# Fitting a helical minibinder to the loops of slr0709

How does a binder made of regular helices grip a surface made of loops? The site on the bacterial RutC family protein slr0709 mixes nonpolar side chains, such as alanine, proline and valine, with polar ones and with backbone groups available for hydrogen bonding. A binder has to cover the greasy parts without stranding the polar ones.

Target sequence: MTMKIIQTAQAPAPVGPYNQAIAANGFLFTAGQIALDPQTMTIMGEGNVEVQAKQVLTNLGAVLQEAGCGWENVVKTTVFLKDMNDFAAVNAIYGQYFDEATAPARSCVEVARLPKDVLVEIDCVAVLPT

The starting design is an 86-residue minibinder that meets the site with its second and third helices.

Starting sequence: SVEEDARELRALLQEFDALVAELRAANKGRPLSPEQNARLSRLAARITRIFVAIIENPDTSLEDRRAAVPGYLAMRKEALRLRNGQ

A model of the two together, with the target as the first chain:
């Protein structure tokens, strides 16, 4: 097994039986990120999906960076929304992180509930640089 | 209370450091036995429970949150290193 566990203090600490990301077979698989401040473990931007999306992507970026990846290495994202009416607002923030030429495949779904009642959660899969 | 939980977290982290030192001395880089891994996991689970109690208590100040996070992260990093024979 050639799994590598990714850990960084620049993303929220895992508080259960999971890791921030796992690298295996040339890919990086991240845990879903919510809008936690890594330094305090508090929710940023309660009730504000744009602030939450920014924090989520900041947290993902820290995990990617720790693995030696950039946003251009991301090949798949999954976006979980509490309310699909937030899609346009989240998409506007999301689009700041991805170039059209390298944008990943994406699933976006509405869910009944997210951890800590946040408004958005995102995970991603990336290809590790050689 | 937040103060009691913070004190307990510090005490458990000290106990964790002692266990890591014991296991490193015993194993000299070899993989942990199932029993050794179970001991490490039980202590780590206790630490996680207290850390979560601190983080999820609405009375915990930002200062107390910032104080608790580094030790918890160091525990997780060291447990991983020990399991990997490092």

All structures and binding outcomes here are computed predictions, and none comes from an assay. Each mutant is made from the parent sequence, meaning the best design so far, and is compared with it. Mutations are always in the binder.

## Around the target's Thr40 and Met41

Binder Arg66, on helix 3, packs against the target's Thr40. What happens with R66N, which puts a shorter, neutral amide there?

Prediction: A large loss, and the mutant has no reliable placement on the target. Asparagine may be too short to lie against Thr40, and it also favors helices less than arginine does. The parent sequence stands.

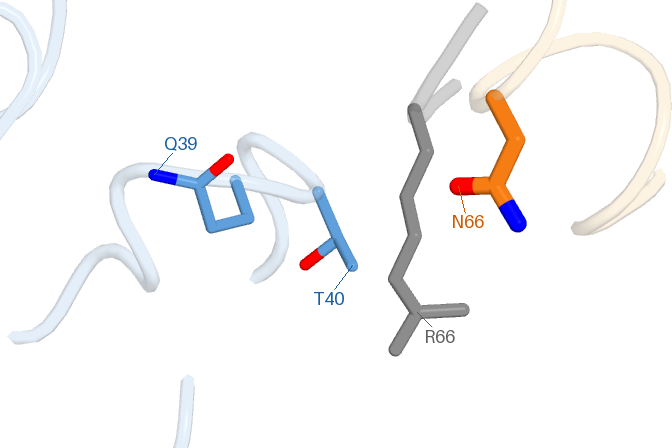
R66N near target Gln39 and Thr40, with the old side chain in gray, the new one in orange and the target's residues in blue. Only one of the repeated predictions is pictured each time, with dashes for its possible hydrogen bonds; the text follows the consensus of the predictions, so the two can differ.

How does R66P fare, replacing the same Thr40 partner with proline?

Prediction: The loss is again large, with no trustworthy binding geometry, and Arg66 stays. Proline lacks the backbone NH that a helix uses for hydrogen bonding and may distort helix 3. It also shares asparagine's lack of reach and charge, either of which could explain both results.

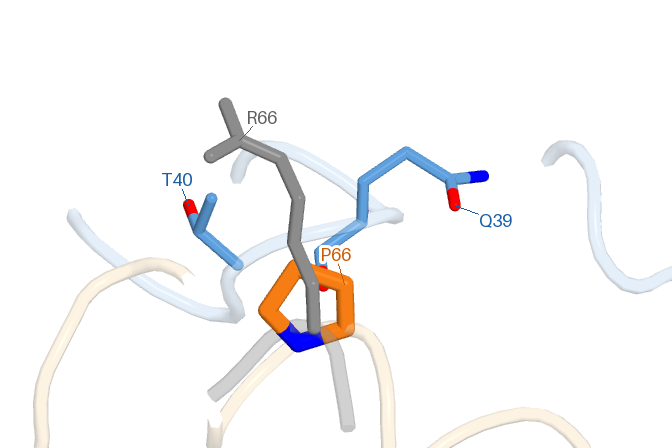
R66P beside target Gln39 and Thr40.

On helix 2, binder Ile55 rests against the target's Met41. What does I55V do by trimming one carbon?

Prediction: Essentially no change. Valine still packs against Met41, which suggests that either branched, nonpolar side chain can serve a flexible methionine. With nothing gained, the parent sequence keeps isoleucine.

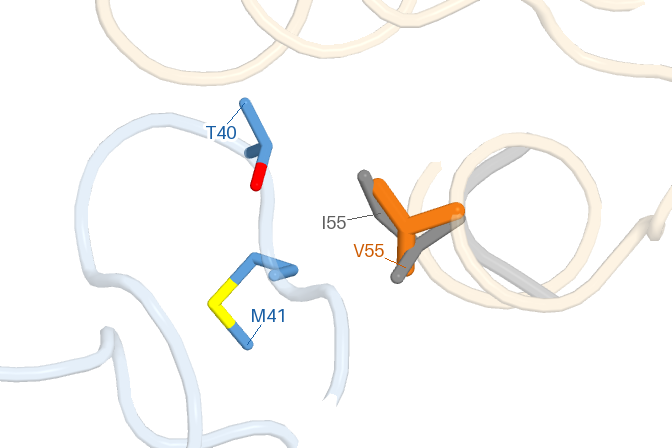
I55V with target Thr40 and Met41.

Binder Arg65 hydrogen bonds to the backbone of target Thr40 and packs against Thr40 and Thr42. What follows from R65S, which leaves a small hydroxyl side chain?

Prediction: This mutant suffers a large predicted loss and cannot be positioned with confidence, so it is dropped. Serine can donate a hydrogen bond, but it probably cannot reach the loop and offers little surface for packing.

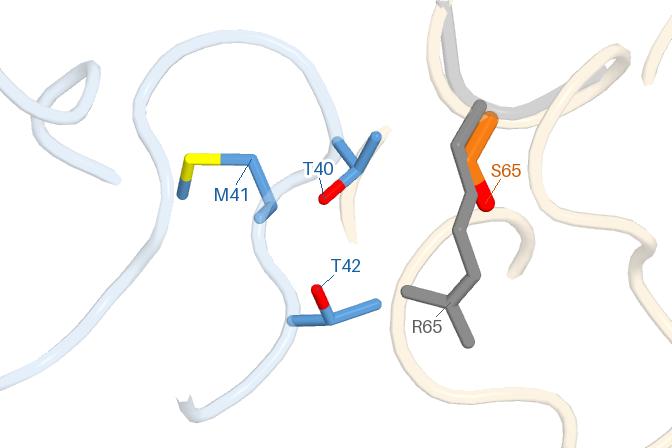
R65S laid onto the parent's pose, near target Thr40, Met41 and Thr42.

Binder Val69, on helix 3, only grazes the target's Pro38, Gln39 and Met41. How does the interface respond to the aromatic ring of V69Y?

Prediction: A clear predicted loss, though milder than those at positions 65 and 66. The mutant's placement is uncertain, so its contacts cannot explain the result. Perhaps the gap is too narrow for tyrosine. Valine remains.

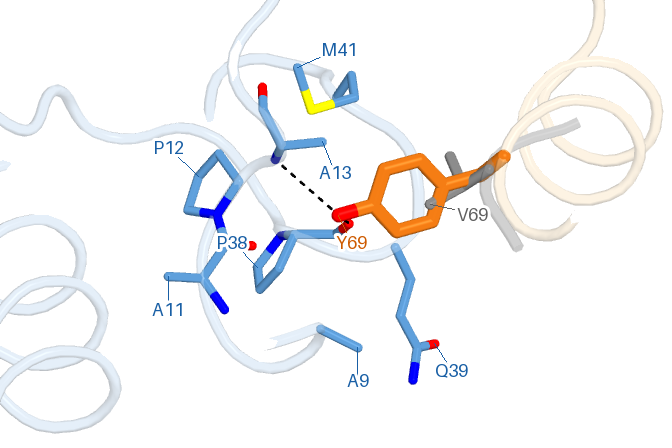
V69Y among target Ala9, Ala11, Pro12, Ala13, Pro38, Gln39 and Met41.

Return to binder Arg65 and its hold on target Thr40 and Thr42. What is the effect of R65E, which is longer than serine and opposite in charge to arginine?

Prediction: A large loss, with no dependable model of the complex. Arginine presumably donates its hydrogen bond to a backbone carbonyl, and a carboxylate cannot do that. Glutamate is not carried forward.

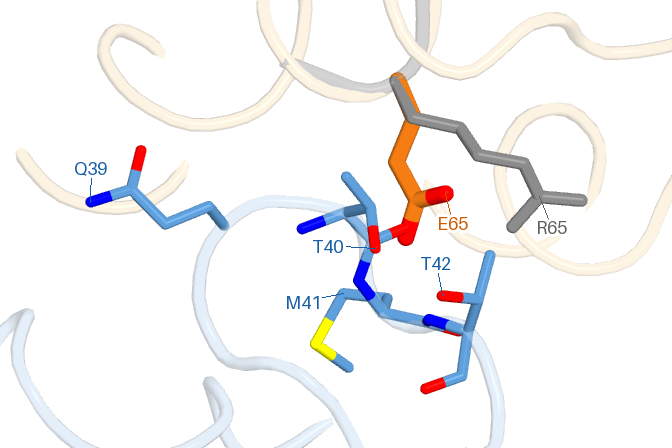
R65E laid onto the parent's pose, near target Gln39, Thr40, Met41 and Thr42.

And R65L, which offers a purely nonpolar side chain where arginine both bonds to Thr40 and packs on the two target threonines?

Prediction: Once more the loss is large and the docking uncertain. Small polar, acidic and hydrophobic replacements all fare badly, so the position seems to need arginine's combination of length and a positive, hydrogen-donating tip. Arg65 stays.

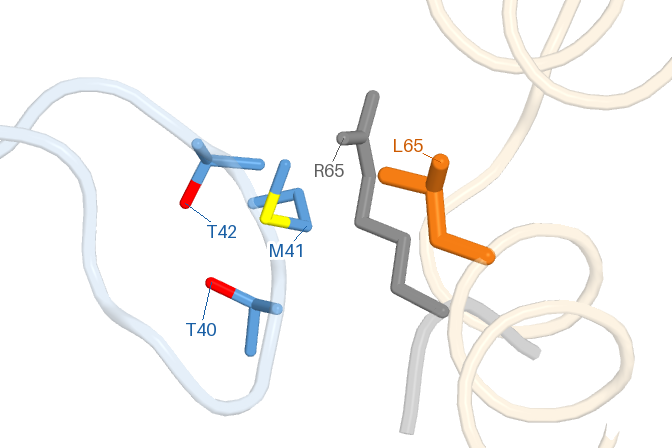
R65L beside target Thr40, Met41 and Thr42.

## The target's N-terminal loop and Lys116

Binder Arg76, on helix 3, packs on the target's Pro14 and hydrogen bonds to the backbone of its Tyr18. Where does R76F lead?

Prediction: To about the same predicted binding. Phenylalanine loses the hydrogen bond and only brushes target Gln7 and Pro14. The contacts do not explain this tolerance, but they show that a hydrogen bond seen in a model can be dispensable. The parent sequence is unchanged.

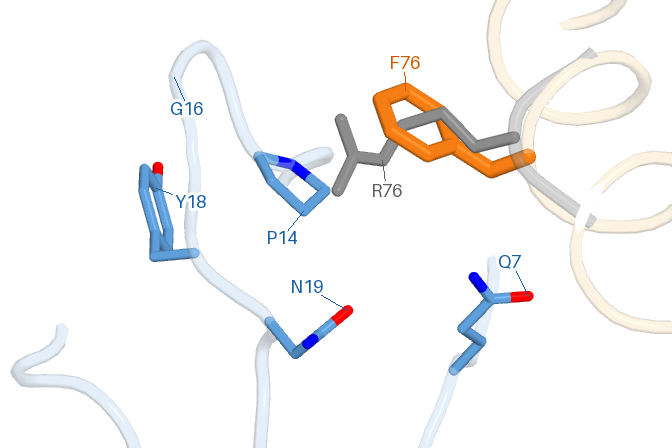
R76F with target Gln7, Pro14, Gly16, Tyr18 and Asn19.

Binder Tyr72 lies against target Ala13 and hydrogen bonds to the backbone of Pro14. What comes of exchanging one aromatic for another in Y72W?

Prediction: A large predicted loss results, and no convincing bound arrangement emerges. Tryptophan is broader and holds its hydrogen bond donor in a different place, so it probably cannot reproduce the fit of tyrosine's ring and hydroxyl. Tyrosine is retained.

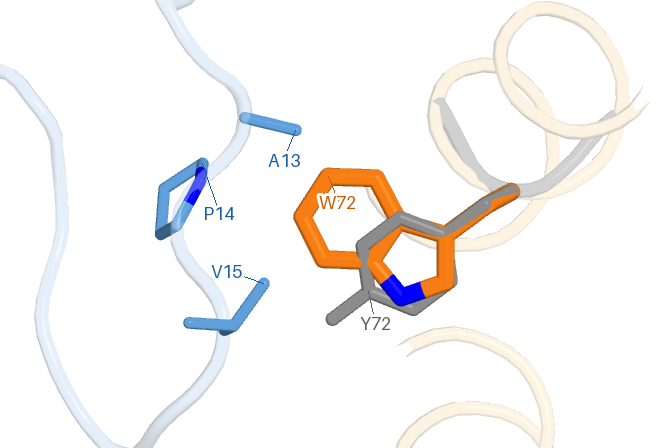
Y72W laid onto the parent's pose, near target Ala13, Pro14 and Val15.

Binder Glu56, on helix 2, forms a salt bridge with the target's Lys116. How does E56T, polar but uncharged, compare?

Prediction: It brings a large loss and leaves the binding mode in doubt. Threonine cannot pair charges with lysine, and the missing salt bridge is the likeliest cause, although its weaker preference for helices may contribute. Glu56 remains.

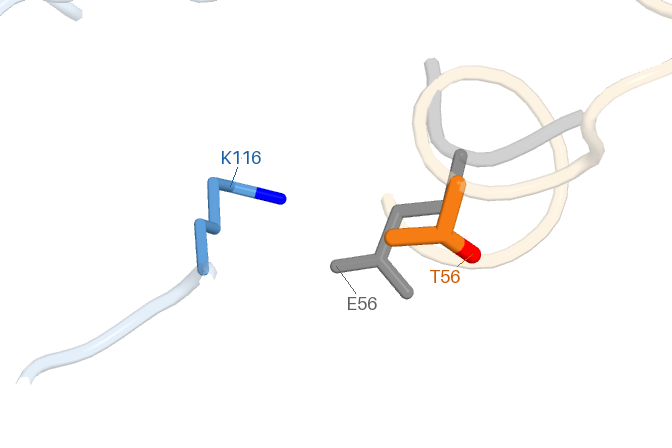
E56T and target Lys116.

Binder Leu73, on helix 3, packs against the target's Ala9 and Ala13. What happens when L73W puts a double ring in its place?

Prediction: A large gain. Trp73 keeps both alanine contacts and extends to target Gln7, Thr8, Pro14 and Gln20, while binder Arg76 picks up a hydrogen bond to target Asn19. The flat indole appears to cover a stretch of loop that leucine only partly fills. The contrast with neighboring position 72 suggests that bulk pays only where there is room and surface to cover. The L73W mutant becomes the parent sequence.

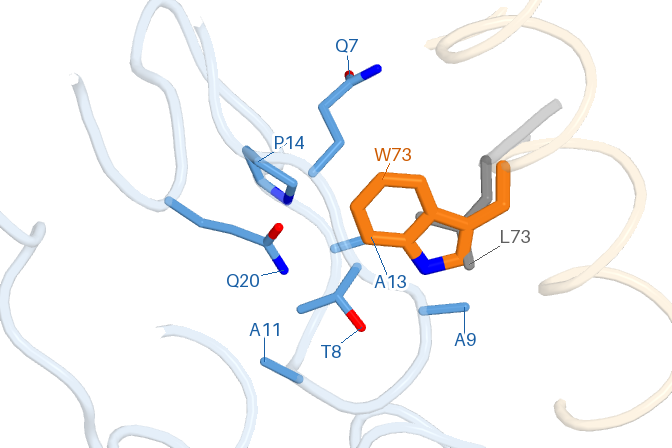
L73W among target Gln7, Thr8, Ala9, Ala11, Ala13, Pro14 and Gln20.

## Along helices 2 and 3

Binder Pro70 sits within helix 3 and makes no consistent contact with the target. What does P70A do, given alanine's preference for helices?

Prediction: Little or no change. Ala70 makes no consistent contact either. Elsewhere, binder Val69 now packs on target Gln39, and Arg65 regains its hydrogen bond to the Thr40 backbone, which is not steady in the L73W parent. These shifts bring no evident benefit, and proline stays.

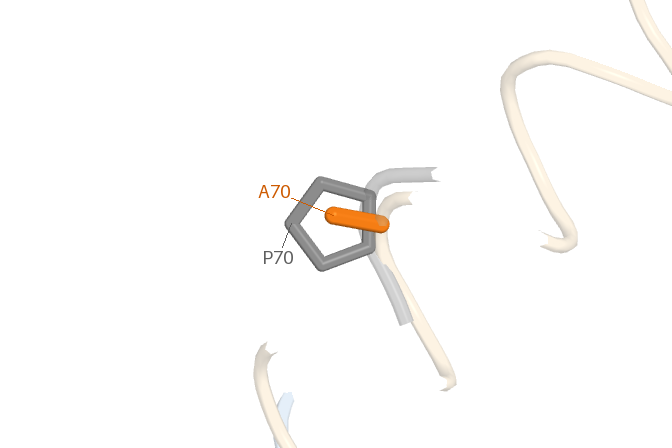
P70A, with no target residue close enough to be drawn.

Binder Val52 packs against the target's Val15, as do its helix 2 neighbors Thr48 and Phe51. What is the result of V52G, which removes the side chain?

Prediction: A clear predicted gain. Gly52 hardly touches Val15, but binder Arg65 recovers its hydrogen bond to the target's Thr40 backbone, and Arg76 adds one to the Pro14 backbone. Glycine usually costs helix stability, so the gain may come from relieving crowding and letting the binder settle against the loops. The parent sequence now carries V52G/L73W.

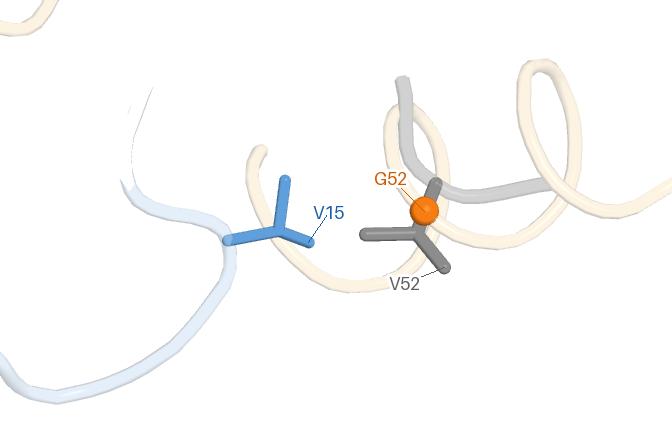
V52G beside target Val15.

Binder Leu62, on helix 3, packs against target Thr40. How does the design fare with the acidic side chain of L62E?

Prediction: It takes a large predicted loss, even though Glu62 touches both Thr40 and Thr42 of the target. Binder Thr48 and Phe51 lose their packing on target Val15, and Arg65 loses its packing on Thr42. Binder Glu56 and Tyr72 meet Val15 instead, and Arg76 bonds to target Gln7.

Changes this widespread suggest that the binder shifts, perhaps because a charge is poorly suited to lying against Thr40. More contacts at the mutated position need not mean a better interface. Leucine is kept.

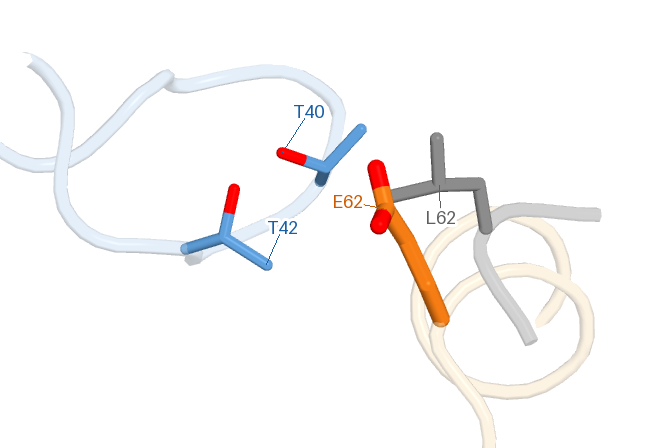
L62E with target Thr40 and Thr42.

Binder Lys77, on helix 3, makes only glancing contact with target Gln7. What does K77R do, keeping the charge but broadening the tip?

Prediction: The outcome is about level with the parent. Arginine skims target Gln7, Thr8 and Ala9 without packing firmly on any of them, as might be expected at the rim of an interface. Lysine stays.

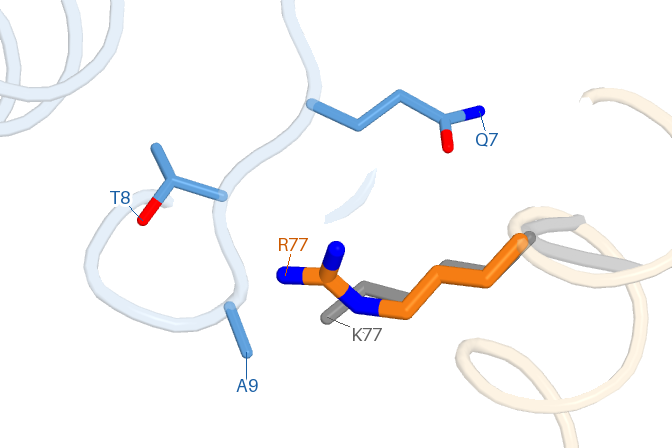
K77R near target Gln7, Thr8 and Ala9.

Binder Pro70 still has no steady target partner. How does P70A behave now that the parent sequence also has Gly52?

Prediction: Again there is no appreciable change, and alanine stays clear of the target. In both backgrounds, predicted binding seems indifferent to this swap, which is not adopted.

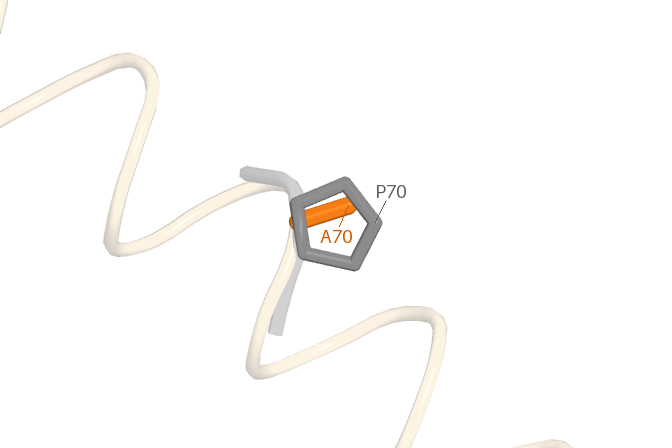
P70A in the V52G/L73W background, with no target residue near enough to be drawn.

## The whole interface

The best design is V52G/L73W. It shows a large predicted gain over the start, and its interface is modelled with confidence.

Final sequence: SVEEDARELRALLQEFDALVAELRAANKGRPLSPEQNARLSRLAARITRIFGAIIENPDTSLEDRRAAVPGYWAMRKEALRLRNGQ

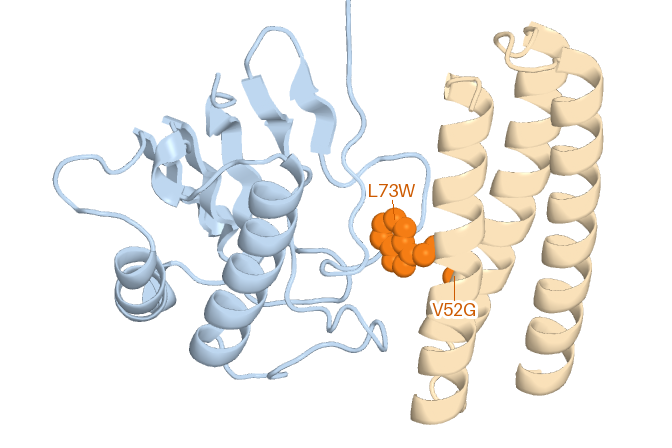
The final complex, with the target in pale blue, the binder in pale orange and the side chains that differ from the start as orange spheres.

Against the target's N-terminal loop, the predictions favor a broad aromatic at binder position 73, where tryptophan spans Gln7, Thr8, Ala9, Ala13, Pro14 and Gln20. Position 72 prefers tyrosine, which reaches the Pro14 backbone. Binder Arg76 adds hydrogen bonds and Leu80 covers target Ile5 and Gln7, although position 76 tolerates phenylalanine in the starting design and position 80 is untested. Around target Val15, the favored arrangement has binder Thr48 and Phe51 doing the packing and glycine leaving room at 52.

At the target's Thr40 loop, the predictions favor long, basic arginines at binder positions 65 and 66, nonpolar leucine at 62, and isoleucine or valine at 55 against Met41. Opposite target Lys116 they favor an acid, binder Glu56. Positions 70 and 77 appear permissive toward the swaps tried.

The predictions argue against shortening or neutralizing the arginines at 65 and 66, placing an acid at 62 or 65, removing the charge at 56, and enlarging 69 to tyrosine or 72 to tryptophan.